# Designing a nanobody against a glutaredoxin-dependent peroxiredoxin

The target, a glutaredoxin-dependent peroxiredoxin: MAPIGVEEIIPDGTLSYFDKDGKLQNVSIYALAEKKKVVLFGVPGAFTPTCSLKHVPGYIEKAPELKAKGVDKILCLTVNDPFVVREWAKTYPEDSAVMFLADGSATYTKSLGLELDLTERGMGIRSKRFALLLDDLVVKAANIEEGGDFKVSSADDILAVLP

The starting nanobody, our binder: QVQLQESGGGLVQAGGSLRLSCAASGRSFSDYLFGWFRQAPGKEREFVAAVLWSRGHAYYADSVKGRFTISRDNAKNTVFLQMNSLKPEDTAVYYCAGNIGRYSLSKAEGYDYWGKGTQVTVSS

The two are predicted to dock like this:
Amino acid sequence: MAPIGVEEIIPDGTLSYFDKDGKLQNVSIYALAEKKKVVLFGVPGAFTPTCSLKHVPGYIEKAPELKAKGVDKILCLTVNDPFVVREWAKTYPEDSAVMFLADGSATYTKSLGLELDLTERGMGIRSKRFALLLDDLVVKAANIEEGGDFKVSSADDILAVLP
Amino acid sequence: QVQLQESGGGLVQAGGSLRLSCAASGRSFSDYLFGWFRQAPGKEREFVAAVLWSRGHAYYADSVKGRFTISRDNAKNTVFLQMNSLKPEDTAVYYCAGNIGRYSLSKAEGYDYWGKGTQVTVSS
Repeated sequence: MAPIGVEEIIPDGTLSYFDKDGKLQNVSIYALAEKKKVVLFGVPGAFTPTCSLKHVPGYIEKAPELKAKGVDKILCLTVNDPFVVREWAKTYPEDSAVMFLADGSATYTKSLGLELDLTERGMGIRSKRFALLLDDLVVKAANIEEGGDFKVSSADDILAVLP
Repeated sequence: QVQLQESGGGLVQAGGSLRLSCAASGRSFSDYLFGWFRQAPGKEREFVAAVLWSRGHAYYADSVKGRFTISRDNAKNTVFLQMNSLKPEDTAVYYCAGNIGRYSLSKAEGYDYWGKGTQVTVSS
């Protein structure tokens, strides 16, 4: 499936996370993002170096600027189960602006056309590194990395396309 | 197979109103995006409005925002376009269109199903 592009409506899908009470929740991407301006960014894997040390921290640091420009939510997607994602999220401040979402079967990632086959690296099917700017589910920017790069999908890259 | 049939077009004075209907026949539409496009003589078909059936979300071209309202009625399998404060530049054939699966909002080539169109003429 082709990668999702500008002026498409994202598909719905169910993602998972553990809430503050430690309870596993399933949530619709439409419920999270409808009628809102949302950054949805994705990383190839929890605990991996670039994802953990650069991509996520960049969005946490720039969250006030994103919110000042009207971003209501900042969502991080990764192809990991929710148990892995929970432990990874704990490595960041508890009240950080980023909501961490698990796509453990890669079903939603594949519906976006953003799957990355890392089977030869022993990681299976993962997501590409990307950042989407959404306005009421409509893709306004689609910054998708090639290979293992981190060149176009940072918080600063999203800030640059916000008015 | 989904079939779409528009109605409600006609002649109206500038500043007037019209309501277009698009009757959809076929199966369940829960996964559909429905849109209205229009085409004036000598111009390309342009996006007017769309509604996401499952949630009732509406999207509008800038040129009609605030004047047109798209809606749907689950019970009647019908999409409506309420057109207020009509201008001569709104004169066109209006087409109902449907799209399922991965949704292209504003590009006509992304819509799989089309009605035959209904003429709207706005006189000055």

The site consists mostly of target loops, including the N-terminal stretch through Ile9, along with helical Tyr30 and the strand residue Val138. It mixes hydrophobic side chains with acidic ones such as Glu8, Glu34 and Asp136. Nanobody residues are numbered sequentially, without an antibody numbering scheme.

Every structure and binding effect here is calculated, not measured. Each variant is compared with the parent sequence, meaning the best design so far.

## p.Tyr59Ile

Problem: Binder Tyr59, in CDR2, packs against target Ile9, Asp136 and Val138 and hydrogen-bonds to the Asp136 backbone. What happens with isoleucine here?

Solution: Predicted binding is essentially unchanged, and the parent sequence stays. Ile59 loses Asp136 but keeps Ile9 and Val138, suggesting that good hydrophobic packing can make the hydrogen bond dispensable.

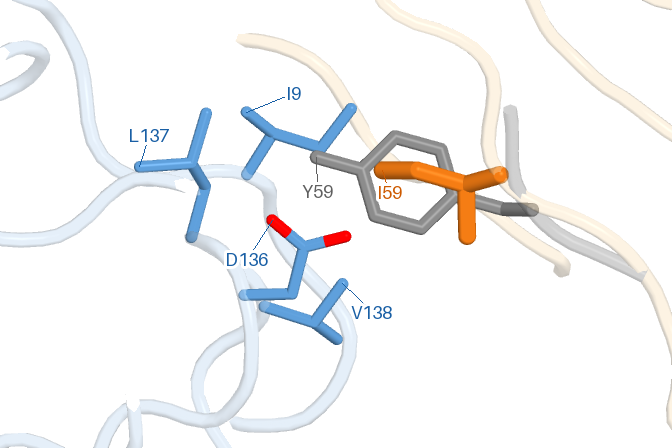
Binder p.Tyr59Ile beside target Ile9, Asp136 and Val138, with the old side chain gray, the new one orange and target residues blue. Only one of the repeated predictions is pictured each time, with dashes for its possible hydrogen bonds; the discussion ignores those that don't recur across predictions.

## p.Arg102Met

Problem: In CDR3, binder Arg102 lies against target Met1 and Ile4, hydrogen-bonds to the backbone of Ala2 and Pro3, and forms a salt bridge with Glu8. Can methionine stand in?

Solution: The change is strongly disfavored by the calculation, which finds no reliable binding pose. Methionine is long and flexible, but probably cannot hold the target's N-terminus without arginine's charge and hydrogen-bond donors.

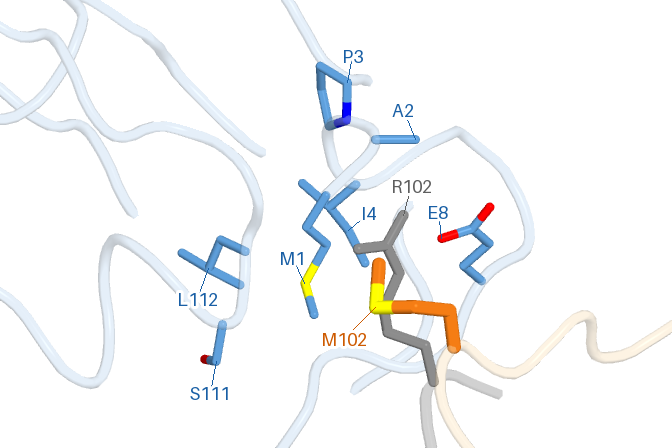
Binder p.Arg102Met with target Met1 through Ile4 and Glu8.

## p.Leu52Tyr

Problem: Binder Leu52, in CDR2, rests against target Tyr30. How does an aromatic ring fare in its place?

Solution: Predicted binding is sharply reduced, and the complex cannot be modelled with confidence. Aromatic rings can pack well together, but this position may lack room for one.

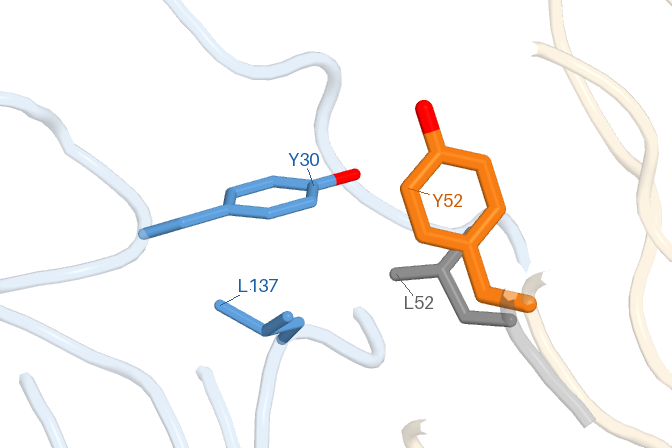
Binder p.Leu52Tyr near target Tyr30 and Leu137.

## p.Leu52Ser

Problem: Suppose that binder Leu52, next to target Tyr30, becomes a small, polar serine. What follows?

Solution: This variant scores below the parent sequence. Ser52 makes no lasting target contact, and binder Tyr59 loses both its packing and its hydrogen bond with target Asp136. A medium-sized hydrophobic residue at 52 may help seat the rest of CDR2.

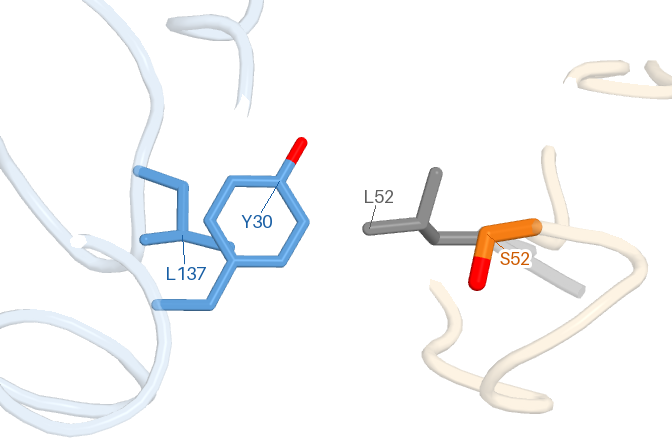
Binder p.Leu52Ser near target Tyr30 and Leu137.

## p.Tyr59Ala

Problem: Binder Tyr59 spans target Ile9, Asp136 and Val138. What if it is trimmed to alanine?

Solution: The change is predicted to be highly deleterious, leaving no dependable pose. Since isoleucine is tolerated, the likely cause is the loss of hydrophobic bulk against Ile9 and Val138.

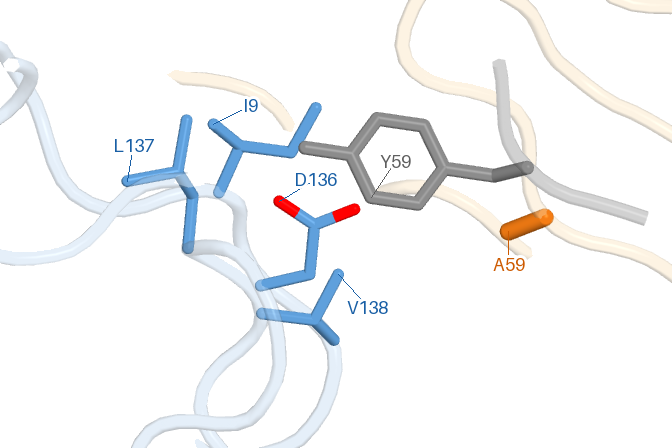
Binder p.Tyr59Ala with target Ile9, Asp136 and Val138.

## p.Leu105Pro

Problem: Binder Leu105, in CDR3, packs against target Ile9 and Val138, while its backbone hydrogen-bonds to that of Glu7. What does proline do here?

Solution: Predicted binding is reduced. Pro105 keeps the packing but loses the bond to Glu7. Proline has no backbone NH to donate and restricts the loop's shape, either of which could explain this.

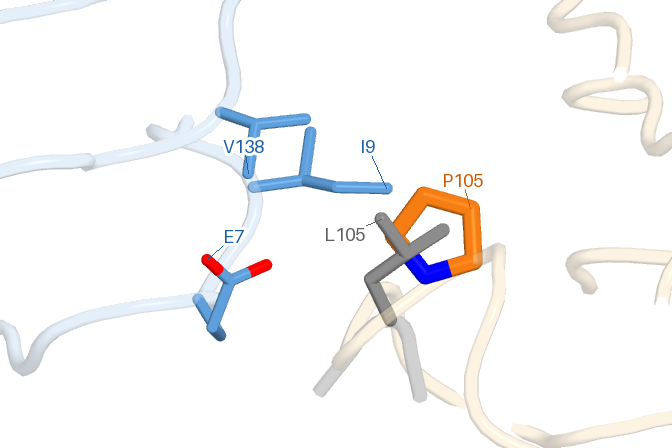
Binder p.Leu105Pro with target Glu7, Ile9 and Val138.

## p.Arg55Asp and p.Tyr103Glu

Problem: Binder Arg55, in CDR2, forms salt bridges with target Asp12 and Glu34, hydrogen-bonds to Ser28 and leans on Tyr30. Binder Tyr103, in CDR3, packs against target Ile9 and shares a backbone hydrogen bond with it. What if both become acidic?

Solution: The pair scores far below the parent sequence, with no trustworthy pose. Asp55 would face like charges, and Glu103 would put a charge beside hydrophobic Ile9. Either could be responsible, and this variant cannot separate them.

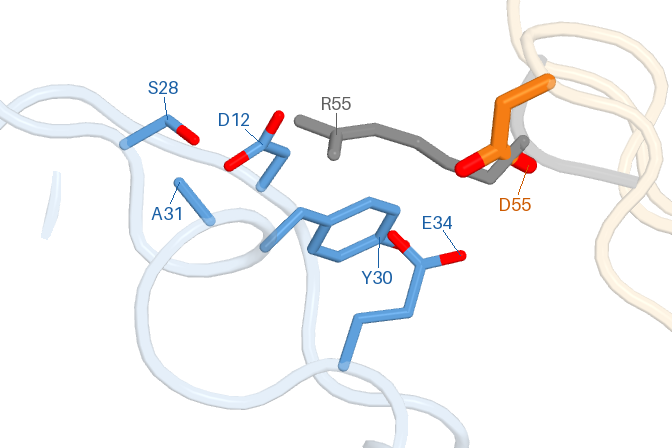
Binder p.Arg55Asp with target Asp12, Ser28, Tyr30 and Glu34.

## p.Arg102Thr

Problem: Binder Arg102 engages target Met1 through Ile4, as well as Glu8. Can a short, polar threonine take its place?

Solution: The calculation strongly disfavors it and settles on no convincing pose. Threonine can hydrogen-bond, but lacks reach and charge. Together with methionine, it suggests that this position needs length and a positive, hydrogen-bonding tip in the same residue.

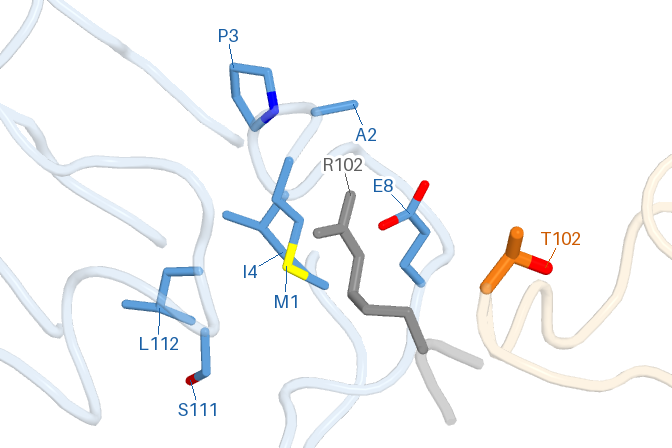
Binder p.Arg102Thr with target Met1 through Ile4 and Glu8.

## p.Tyr103Trp

Problem: Binder Tyr103 meets target Ile9 through both side chain and backbone. What is the effect of the larger tryptophan?

Solution: Predicted binding is improved, and this variant becomes the parent sequence. Trp103 keeps both interactions, and its broader ring may cover Ile9 more fully. Elsewhere, binder Ser106 gains a hydrogen bond to target Glu7, binder Arg102 adds packing against Glu8, and binder Leu52 loses touch with Tyr30.

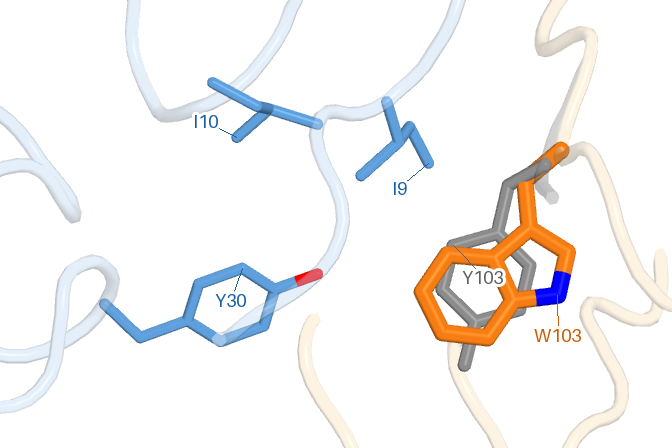
Binder p.Tyr103Trp with target Ile9, Ile10 and Tyr30.

## p.Tyr32Phe and p.Leu52Ile

Problem: Binder Tyr32, in CDR1, has no persistent target contact, and binder Leu52 now lies against target Ile9. How do phenylalanine at 32 and isoleucine at 52 fare together?

Solution: The pair is favored by the calculation, and both changes are carried forward. Phe32 makes no steady contact either, Ile52 still meets Ile9, and binder Arg102 loses its added packing on target Glu8. These contacts do not explain the gain, and neither change can be credited alone.

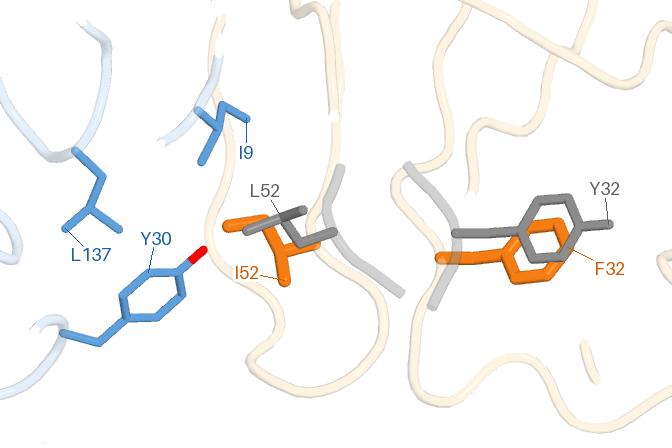
Binder p.Leu52Ile and p.Tyr32Phe, with target Ile9, Tyr30 and Leu137.

## p.Leu105Phe

Problem: Binder Leu105 sits against target Ile9 and Val138, with a backbone bond to Glu7. What happens if it grows to phenylalanine?

Solution: Predicted binding is greatly reduced. Phe105 keeps the packing, but target Glu7 loses its hydrogen bonds to both this backbone and binder Ser106. Binder Arg102 trades its bond to the target Pro3 backbone for one to the Leu112 backbone, and binder Ile52 picks up Tyr30. The ring probably pushes CDR3 out of position.

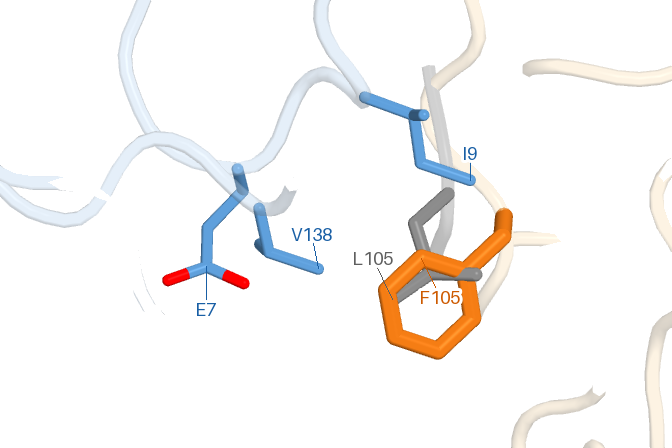
Binder p.Leu105Phe with target Glu7, Ile9 and Val138.

## p.Trp103Leu

Problem: Binder Trp103 covers target Ile9 and bonds to its backbone. Does leucine serve as well?

Solution: The change is predicted to be deleterious. Leu103 retains the backbone bond but no longer packs against Ile9. Hydrophobicity alone seems insufficient, and the reach of a large ring probably matters.

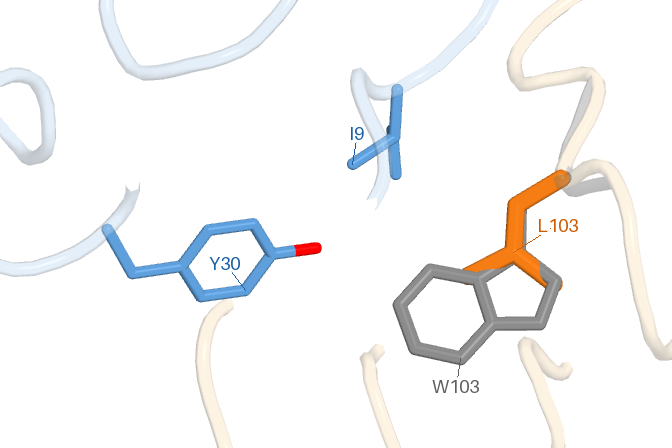
Binder p.Trp103Leu with target Ile9 and Tyr30.

## p.Asn99Gln

Problem: Binder Asn99, in CDR3, makes no regular contact with the target. Does lengthening it to glutamine matter?

Solution: The change is predicted to be beneficial and joins the parent sequence. Gln99 has no steady target contact either, so the contacts offer no explanation. An effect on the shape of CDR3 is possible, but speculative.

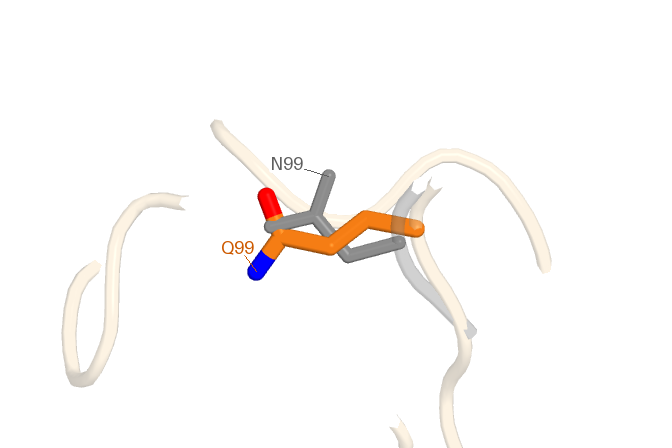
Binder p.Asn99Gln, with no target residue close enough to be drawn.

## p.Tyr59Asn

Problem: Binder Tyr59 still packs against target Ile9, Asp136 and Val138 and bonds to the Asp136 backbone. Can asparagine's amide substitute?

Solution: The variant scores below the parent sequence. Asn59 only grazes those residues, and binder His57 shifts its packing from target Lys35 to Leu137. As with alanine, the side chain probably offers too little hydrophobic surface.

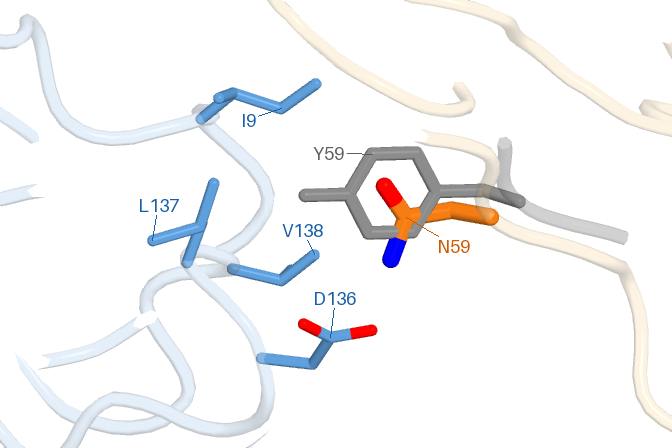
Binder p.Tyr59Asn with target Ile9, Asp136, Leu137 and Val138.

## p.Ile52Leu and p.Trp103Tyr

Problem: In the current model, binder Ile52 touches target Tyr30, and binder Trp103 packs and bonds with target Ile9. What if both revert to their starting residues, while Phe32 and Gln99 remain?

Solution: The double reversion is strongly disfavored by the calculation. Leu52 and Tyr103 keep the same partners, but binder Ser106 loses its bond to target Glu7. Binder His57 gives up packing on target Asp136 and gains packing and a hydrogen bond with Glu34. The result fits tryptophan's earlier advantage, though the share due to position 52 is unknown.

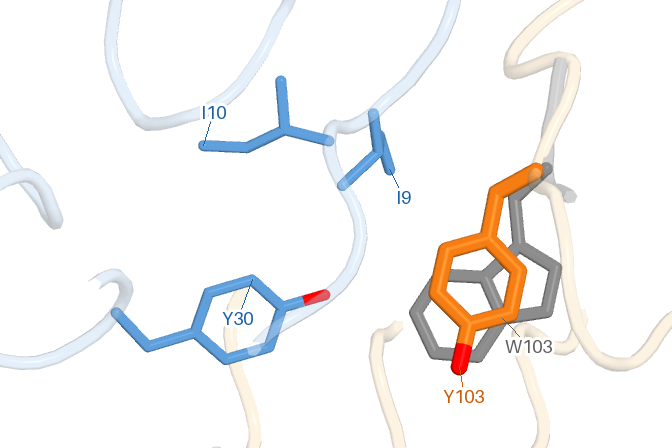
Binder p.Trp103Tyr with target Ile9, Ile10 and Tyr30.

## p.Leu33Thr

Problem: Binder Leu33, in CDR1, packs against target Ile9. What does threonine do in its place?

Solution: Predicted binding is much reduced. Thr33 scarcely reaches Ile9, and binder Ser106 loses its bond to target Glu7. The shorter, more polar side chain probably leaves a gap in the hydrophobic cluster around Ile9.

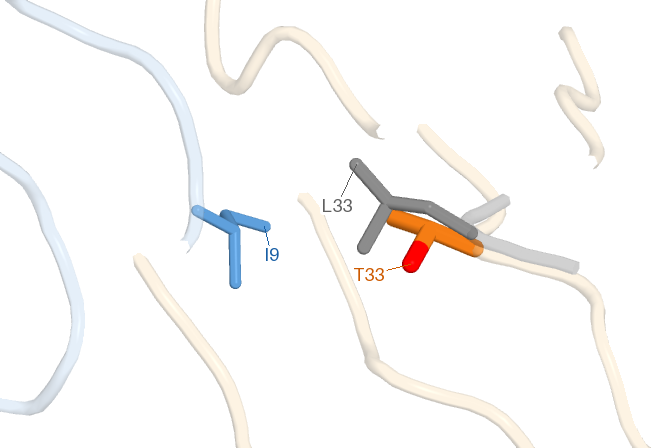
Binder p.Leu33Thr with target Ile9.

## The resulting design

The best design overall carries p.Tyr32Phe, p.Leu52Ile, p.Asn99Gln and p.Tyr103Trp. It scores far above the starting nanobody, and its interface is predicted with confidence.

Its sequence: QVQLQESGGGLVQAGGSLRLSCAASGRSFSDFLFGWFRQAPGKEREFVAAVIWSRGHAYYADSVKGRFTISRDNAKNTVFLQMNSLKPEDTAVYYCAGQIGRWSLSKAEGYDYWGKGTQVTVSS

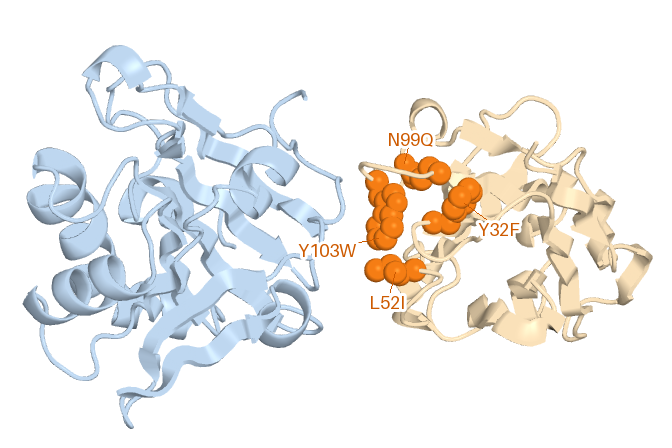
The final complex, with the target pale blue, the binder pale orange and the side chains that differ from the start as orange spheres.

## What this target wants from a binder

The predictions favor a close-fitting hydrophobic cluster around target Ile9 and Val138. On the binder, that means leucine at 33 and 105, tryptophan at 103, and tyrosine or isoleucine at 59. Near target Tyr30, position 52 suits a medium-sized aliphatic residue. The preferred design has Ile52 and Phe32, which are supported as a pair, and Gln99, whose predicted benefit is unexplained.

Around this cluster, the predictions favor binder Arg102 holding the target's N-terminus and Glu8, and backbone bonds from binder 103 and 105 to target Ile9 and Glu7. The best design also keeps binder Ser106 bonded to target Glu7, Arg55 paired with Glu34, and His57 against Lys35 and Asp136, although none of these binder residues is changed in isolation.

The calculations argue against uncharged replacements for Arg102, small or short polar residues at 33, 52 and 59, aromatic rings at 52 and 105, proline at 105, leucine at 103, and acidic residues placed together at 55 and 103.